The target was a bacterial DUF2202 domain-containing protein; the sequence used may cover just one domain of it.

Target sequence: MSPTLAAEILSYAYETDKPLYRAMLGAVAEARKVRPVFLERQPRAQRHTTMLSTLTRPAMEPAAGNLIRTWLVKKQNPMLVQYLDALGIPHKEGVVDDLPPAMDDEKLKAAVEGLLSKFPHEEVAVYLLAFNEMNEANWPNLKAMLETDPRLQLGAQA

The starting design, a minibinder of 63 residues: QSPTVRYLYKVLGMVFLKFVADFFEKRGDPIWKDIDRRAKELEAELKANGHLRGNFHYFHYHN

Folding the sequences together gives this model.
Amino acid sequence: MSPTLAAEILSYAYETDKPLYRAMLGAVAEARKVRPVFLERQPRAQRHTTMLSTLTRPAMEPAAGNLIRTWLVKKQNPMLVQYLDALGIPHKEGVVDDLPPAMDDEKLKAAVEGLLSKFPHEEVAVYLLAFNEMNEANWPNLKAMLETDPRLQLGAQA
Amino acid sequence: QSPTVRYLYKVLGMVFLKFVADFFEKRGDPIWKDIDRRAKELEAELKANGHLRGNFHYFHYHN
């Protein structure tokens, strides 16, 4: 059975990004009006389940957003770098100042196929959707790709 | 904070809700229904503002 991505994102913070994990734990403790130590003494599985459910509350949107954004930038850094390098976009370890106003169709197609061949499709889809929302140049070819390629679609449920 | 960043956090928030709903559904916890309902509400809001047209899709943000 494959782990869910929610569990993986929180486990990433727990194992490799202690400042992020402590920030999430603090936000959860504050929202639940308990001291952090109350959560810390729970078994990890129970603590993480409580953290996930609490992070879905409307008031927690900034904390949840920070968690998933930091996971995309830090854990998925090789994906970000590969994509930007394939497109020829200058960056510092996945951090981009400016995007070109347009991107060649064949270059974009090749870069996206490169990501899909190397990284889990769900993670590629999350990244490219985030990129499309932040792309002030509004690349029509990327938007069309996101709308039509089933490999780039999230939430196909049964 | 700019409008683009505000919609980024709303889209990331919706994605997060879908991931957490999946987590609880696989565990048989009925709370997933409330979480899924909120994810659908955010999805409808985003579509009404010109995002996520036709299919559910996603992108990147950096610091």

The site was mostly helical. Along the binder's first helix, Leu8 lay against target Ala130 and Met134, Leu12 against target Ile68 and Arg69, and Phe16, Val20 and Phe23 around target Leu52. From the second helix, Arg38 hydrogen-bonded to the backbone of target Thr56, and His51 to target Glu133.

All structures, and all judgments of whether a change helped binding, were computed rather than measured. Each round changed the template, meaning the best binder so far.

## Round 1: position 16

Changing phenylalanine 16 to tryptophan tightened the binder's predicted hold on the target. The phenylalanine had sat among target Leu52, Leu55, Ala64 and Leu67. The larger ring kept those neighbours and added target Ala6, Thr56 and Ile68 as the pose shifted. In this background, it probably filled the largely nonpolar pocket more completely. The variant became the template.

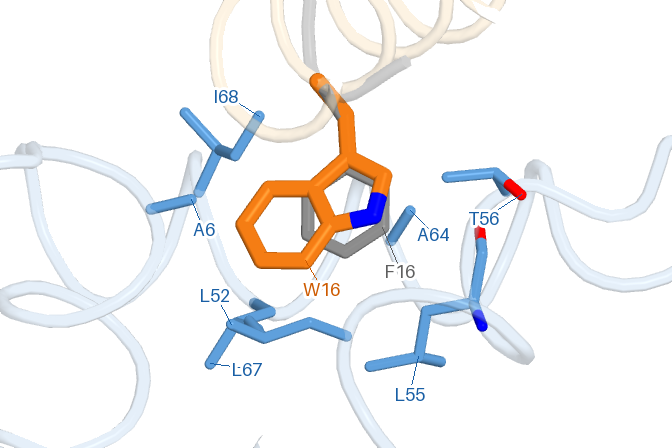
Phenylalanine 16 (gray) to tryptophan (orange), with target residues in blue, including Leu52, Leu55 and Ile68. Only one of the repeated predictions is pictured each time, with dashes for its possible hydrogen bonds; only those that persist from model to model count as bonds in the text.

## Round 2: position 18

After lysine 18 to tryptophan, predicted binding was about unchanged. This first-helix lysine had only grazed target Leu154. Tryptophan rested against target Leu154 and Gly155, while binder Val15 lost target Ile68. The extra contact with a target loop brought no net benefit, and the template stayed.

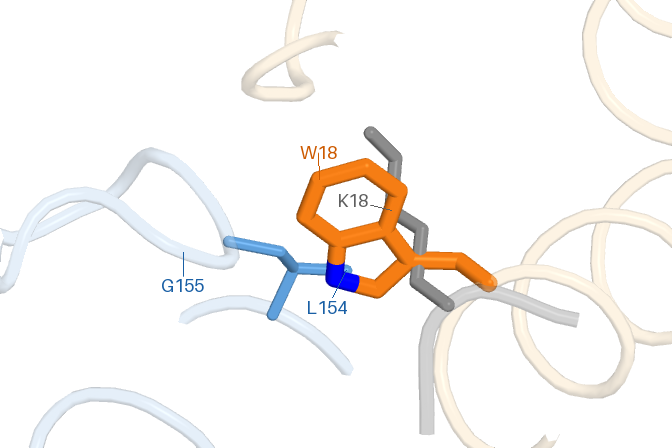
Lysine 18 to tryptophan, beside target Leu154 and Gly155.

## Round 3: positions 8, 16 and 36

Leucine 8 to glutamine, tryptophan 16 to phenylalanine and aspartate 36 to leucine together gave a binder predicted to be worse. Gln8 hydrogen-bonded to the backbone of target Met134 but gave up leucine's packing with target Ala130 and Glu133. Phe16 lost the tryptophan's extra reach, and position 36, in the second helix, had no lasting contact either way. The pose shifted, and binder His51 lost target Glu133. No single change could be blamed, and none was kept.

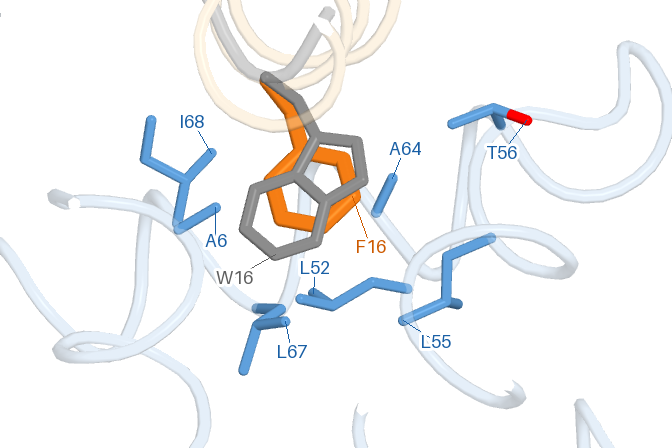
Tryptophan 16 to phenylalanine, among target Leu52, Leu55, Ala64 and Leu67.

## Round 4: positions 12, 35 and 38

In the model, leucine 12 to methionine, isoleucine 35 to methionine and arginine 38 to glutamate left the binder far worse at binding. No reliable pose emerged. In the template, Leu12 touched target Gly65, Ile68 and Arg69, while Ile35 and Arg38 both engaged target Thr56. Glutamate cannot donate arginine's hydrogen bond to the backbone, which may have contributed, but the changes were not separated. All were dropped.

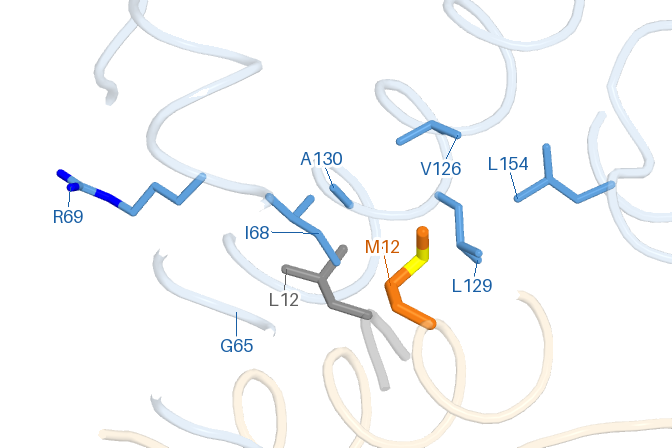
Leucine 12 to methionine, with target residues including Gly65, Ile68 and Arg69.

## Round 5: position 16

With tryptophan 16 changed to arginine, predicted affinity fell sharply. The binder could no longer be placed with confidence. The tryptophan had been surrounded by target Leu52, Leu55, Leu67 and Ile68, where burying a charge would probably be costly. The template kept Trp16.

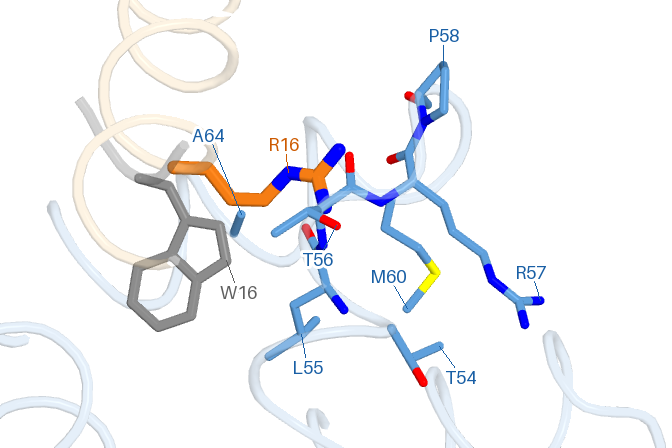
Tryptophan 16 to arginine, laid onto the template's pose near target Leu55, Thr56 and Ala64.

## Round 6: position 51

Following histidine 51 to aspartate, the binder was predicted to bind more weakly. The histidine had leaned on target Glu133 and hydrogen-bonded to it. Aspartate made no consistent contact, plausibly because it is shorter and shares glutamate's negative charge. The pose shifted and binder Tyr7 met target Glu133 instead. The change was not kept.

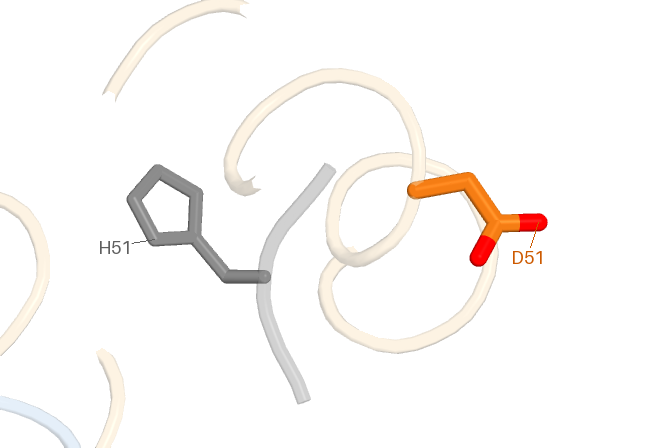
Histidine 51 to aspartate, with the old binder laid onto the new pose and no target residue near enough to draw.

## Round 7: position 10

Changing lysine 10 to alanine left the predicted hold neither tighter nor looser. Both side chains, on the first helix, only brushed target Glu61, suggesting that the lysine contributed little in this pose. The template stayed.

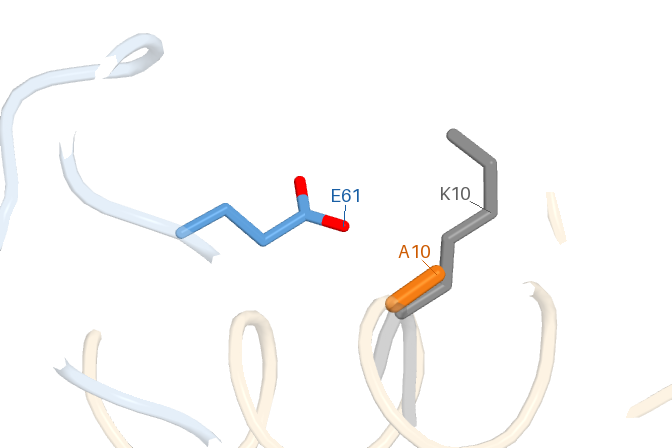
Lysine 10 to alanine, near target Glu61.

## Round 8: positions 8, 19 and 26

After leucine 8 to valine, phenylalanine 19 to glutamate and lysine 26 to serine, predicted binding was greatly reduced. These first-helix changes left no trustworthy pose. Phe19 had nestled among target Leu5, Ala6, Ile9, Glu122 and Val126, so glutamate would have faced nonpolar groups and a like charge. Valine may also have weakened the packing around target Met134, while Lys26 had scarcely reached target Thr4. Their separate effects were unknown, and the set was discarded.

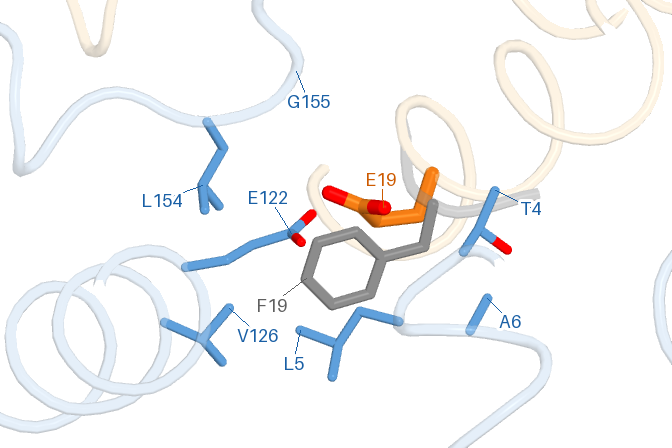
Phenylalanine 19 to glutamate, with target Leu5, Ala6, Glu122 and Val126.

## Round 9: positions 16, 24 and 54

Tryptophan 16 to serine, phenylalanine 24 to serine and glycine 54 to isoleucine gave a binder expected to be far worse. Its placement was uncertain. The serines removed one ring from the pocket around target Leu55 and another from beside target Thr49 and Ser53, a plausible loss of nonpolar burial. Gly54, in a loop, had hardly touched target Glu147, though isoleucine could have restricted the backbone. The template stayed.

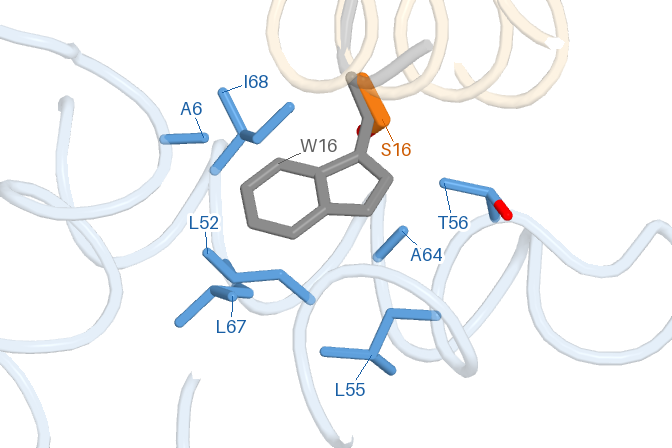
Tryptophan 16 to serine, laid onto the template's pose among target Leu52, Leu55 and Ile68.

## Round 10: position 16

In the model, tryptophan 16 to isoleucine left the binder much worse at binding. The pose shifted, and isoleucine retained only target Ala64 and Ile68, losing target Ala6, Leu52, Leu55, Thr56 and Leu67. Being nonpolar was apparently not enough: the short, branched side chain did not span the pocket as a ring did. It was not kept.

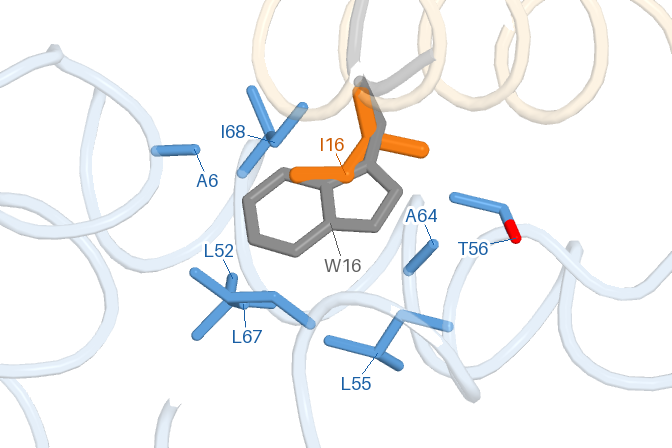
Tryptophan 16 to isoleucine, with target Leu52, Leu55, Ala64 and Ile68.

## Round 11: positions 23, 50 and 60

With phenylalanine 23 to tyrosine, glycine 50 to alanine and histidine 60 to leucine introduced, predicted affinity rose. Tyr23 preserved the ring's contacts with target Thr4, Ala7 and Leu52 and added a hydrogen bond to target Thr49. On the third helix, where His60 had made no stable contact, Leu60 settled against target Arg69, Leu72 and Val73. Ala50, like the glycine, had no regular partner, but may have steadied the second helix. The pose shifted too. Any of the changes could have helped, and all entered the template.

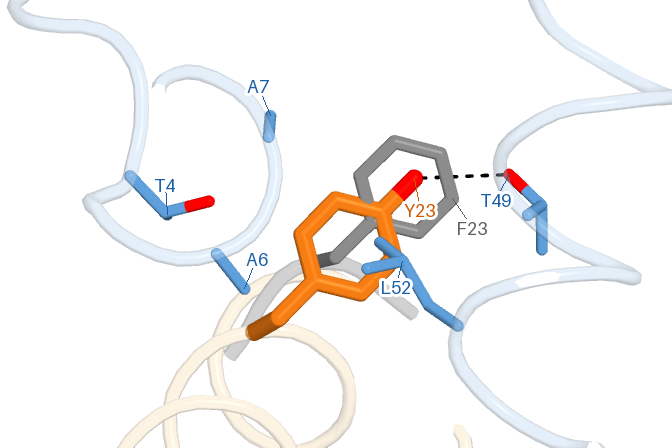
Phenylalanine 23 to tyrosine, with target Thr4, Ala7, Thr49 and Leu52.

## Round 12: positions 7, 8 and 57

Following tyrosine 7 to phenylalanine, leucine 8 to valine and histidine 57 to tyrosine, the binder was predicted to bind far more weakly. Without its hydroxyl, residue 7 lost a hydrogen bond to the backbone of target Glu133. Val8 still touched target Met134. On the third helix, Tyr57 kept a hydrogen bond to target Tyr127 but lost those to the backbone of target Gly94 and Val96. Binder Tyr9 also lost its bond to target Arg69. The combined loss of polar contacts may explain the drop, and the template stayed.

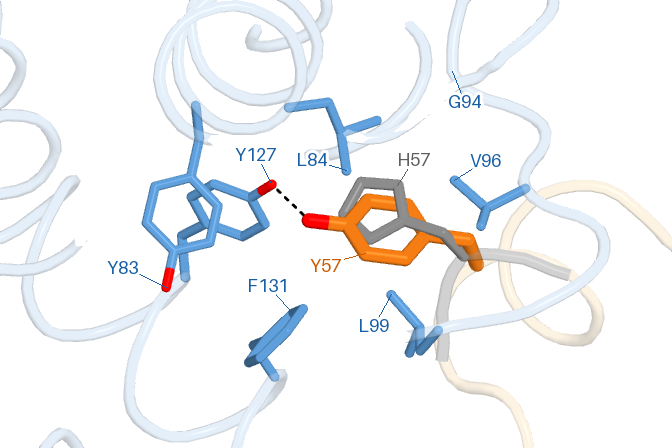
Histidine 57 to tyrosine, with target Gly94, Val96, Tyr127 and Phe131.

## Round 13: position 16

Changing tryptophan 16 to phenylalanine tightened the predicted hold. Phenylalanine kept target Leu52, Leu55, Ala64 and Ile68 and gained target Thr56, while giving up target Leu67 and a hydrogen bond to the backbone of target Leu55. These contacts did not readily explain the reversal of round 1; the pose adopted in round 11 may have suited the smaller ring. This variant became the template.

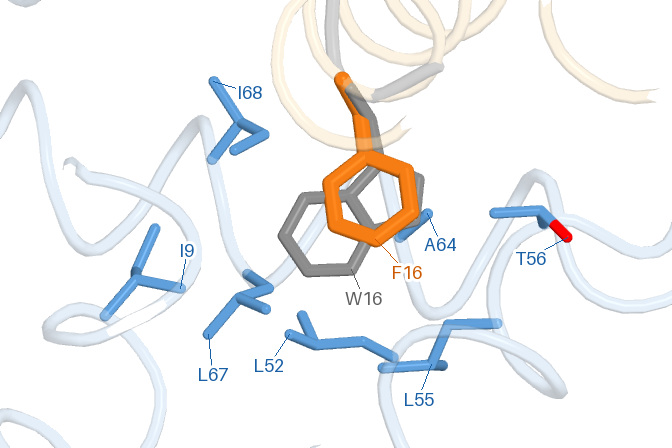
Tryptophan 16 to phenylalanine, with target Leu52, Leu55, Thr56 and Ile68.

## Round 14: positions 23, 35 and 54

After tyrosine 23 to leucine, isoleucine 35 to serine and glycine 54 to isoleucine, computed binding was much reduced. Leu23 lost the hydrogen bond to target Thr49 and only skimmed target Ala6 and Leu52. Ser35 scarcely reached target Thr56, on which isoleucine had rested. Ile54 kept a backbone hydrogen bond with target Met134 and added packing there. Thinner contact at positions 23 and 35 was a plausible but untested cause. None of the changes was kept.

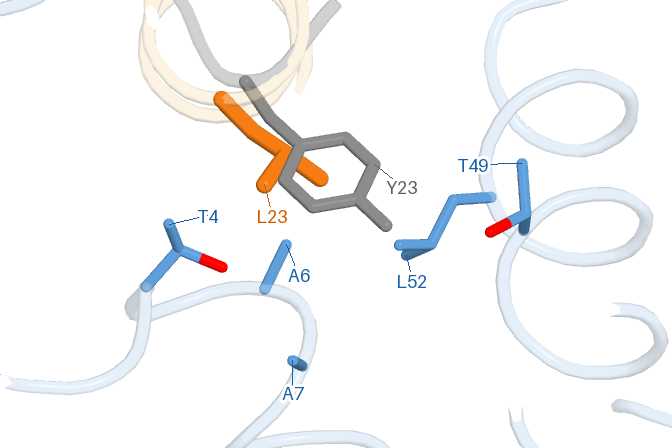
Tyrosine 23 to leucine, with target Ala6, Thr49 and Leu52.

## Round 15: position 11

Valine 11 to phenylalanine gave a binder predicted to be far worse. On the first helix, the ring retained valine's contacts with target Ala130, Glu133 and Met134 and added target Leu129. However, binder Met14 lost target Leu129 and Glu133, and binder Lys10 lost its salt bridge to target Glu61. The bulk probably crowded an already close fit. Val11 stayed.

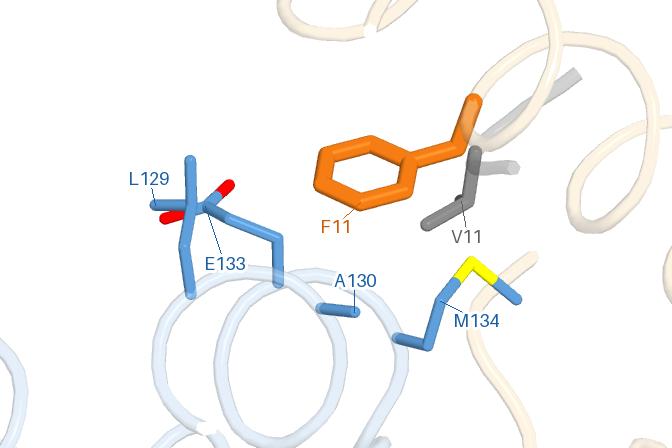
Valine 11 to phenylalanine, with target Leu129, Ala130, Glu133 and Met134.

## Round 16: position 18

In the model, lysine 18 to glycine left the binder no better or worse at binding. Packing against target Leu129 and Leu154 gave way to a backbone hydrogen bond with target Gly155, perhaps an even trade. The template kept its lysine.

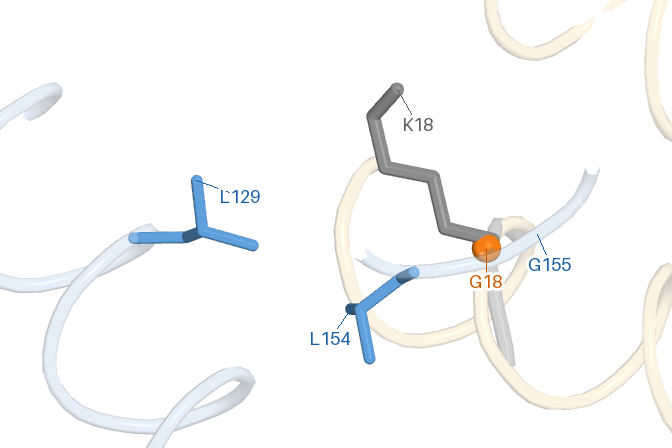
Lysine 18 to glycine, near target Leu129, Leu154 and Gly155.

## Round 17: positions 21, 56 and 61

With alanine 21 to leucine, phenylalanine 56 to tryptophan and tyrosine 61 to arginine introduced, predicted affinity fell steeply. Leu21, on the first helix, gained packing with target Gly155 and Ala156. On the third helix, Trp56 lost target Ala130 and Phe131, and Arg61 kept only target Val95, losing target Val73, Gly94 and a hydrogen bond to target Asn77. A poorer fit of that helix seemed likely, though no change was isolated. The set was dropped.

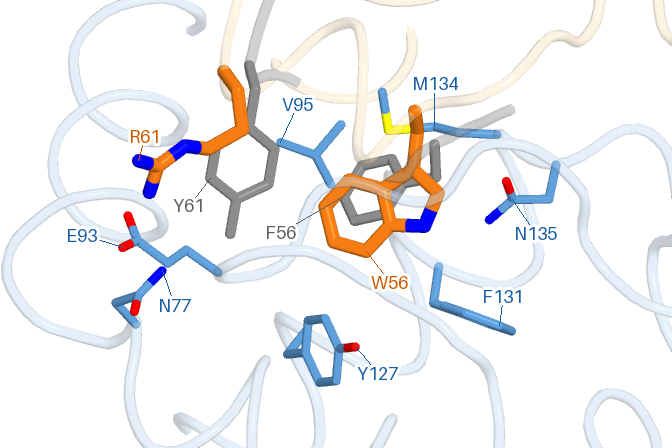
Phenylalanine 56 to tryptophan and tyrosine 61 to arginine, with target Asn77, Val95, Tyr127 and Phe131.

## Round 18: position 18

Following lysine 18 to methionine, the binder was predicted to bind about as strongly as before. Methionine lay against target Leu129 and Leu154 just as lysine had. Taken with tryptophan and glycine, this suggested that neither charge nor size mattered much here. The template stayed.

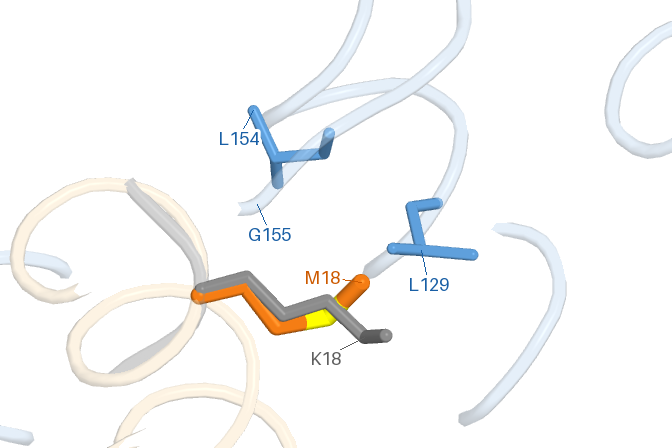
Lysine 18 to methionine, beside target Leu129, Leu154 and Gly155.

## What the predictions favored

The best design came from round 13 and was predicted to bind far better than the start. It differed by phenylalanine 23 to tyrosine, glycine 50 to alanine and histidine 60 to leucine, with position 16 back at phenylalanine.

Final sequence: QSPTVRYLYKVLGMVFLKFVADYFEKRGDPIWKDIDRRAKELEAELKANAHLRGNFHYFLYHN

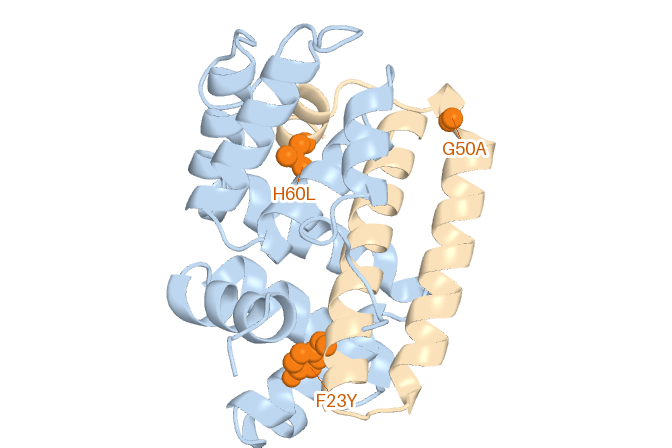
The final complex, with the target pale blue, the binder pale orange and the side chains that differ from the start as orange spheres.

Single changes gave the clearest guidance. The predictions favored an aromatic ring at binder position 16, in the pocket lined by target Leu52, Leu55 and Ile68, with the choice of phenylalanine or tryptophan depending on the rest of the design. They preferred compact valine at position 11 and histidine over aspartate at 51. Position 18 was tolerant, as was position 10 in the earlier pose.

Grouped changes suggested, less firmly, nonpolar side chains at binder positions 8, 12, 19, 24 and 35, hydrogen bonds from Tyr7, Tyr23 and Arg38, and a third helix presenting Phe56, His57, Leu60 and Tyr61. The predictions disfavored a charged or short side chain at position 16, a bulky ring at 11 and an acidic residue facing target Glu133.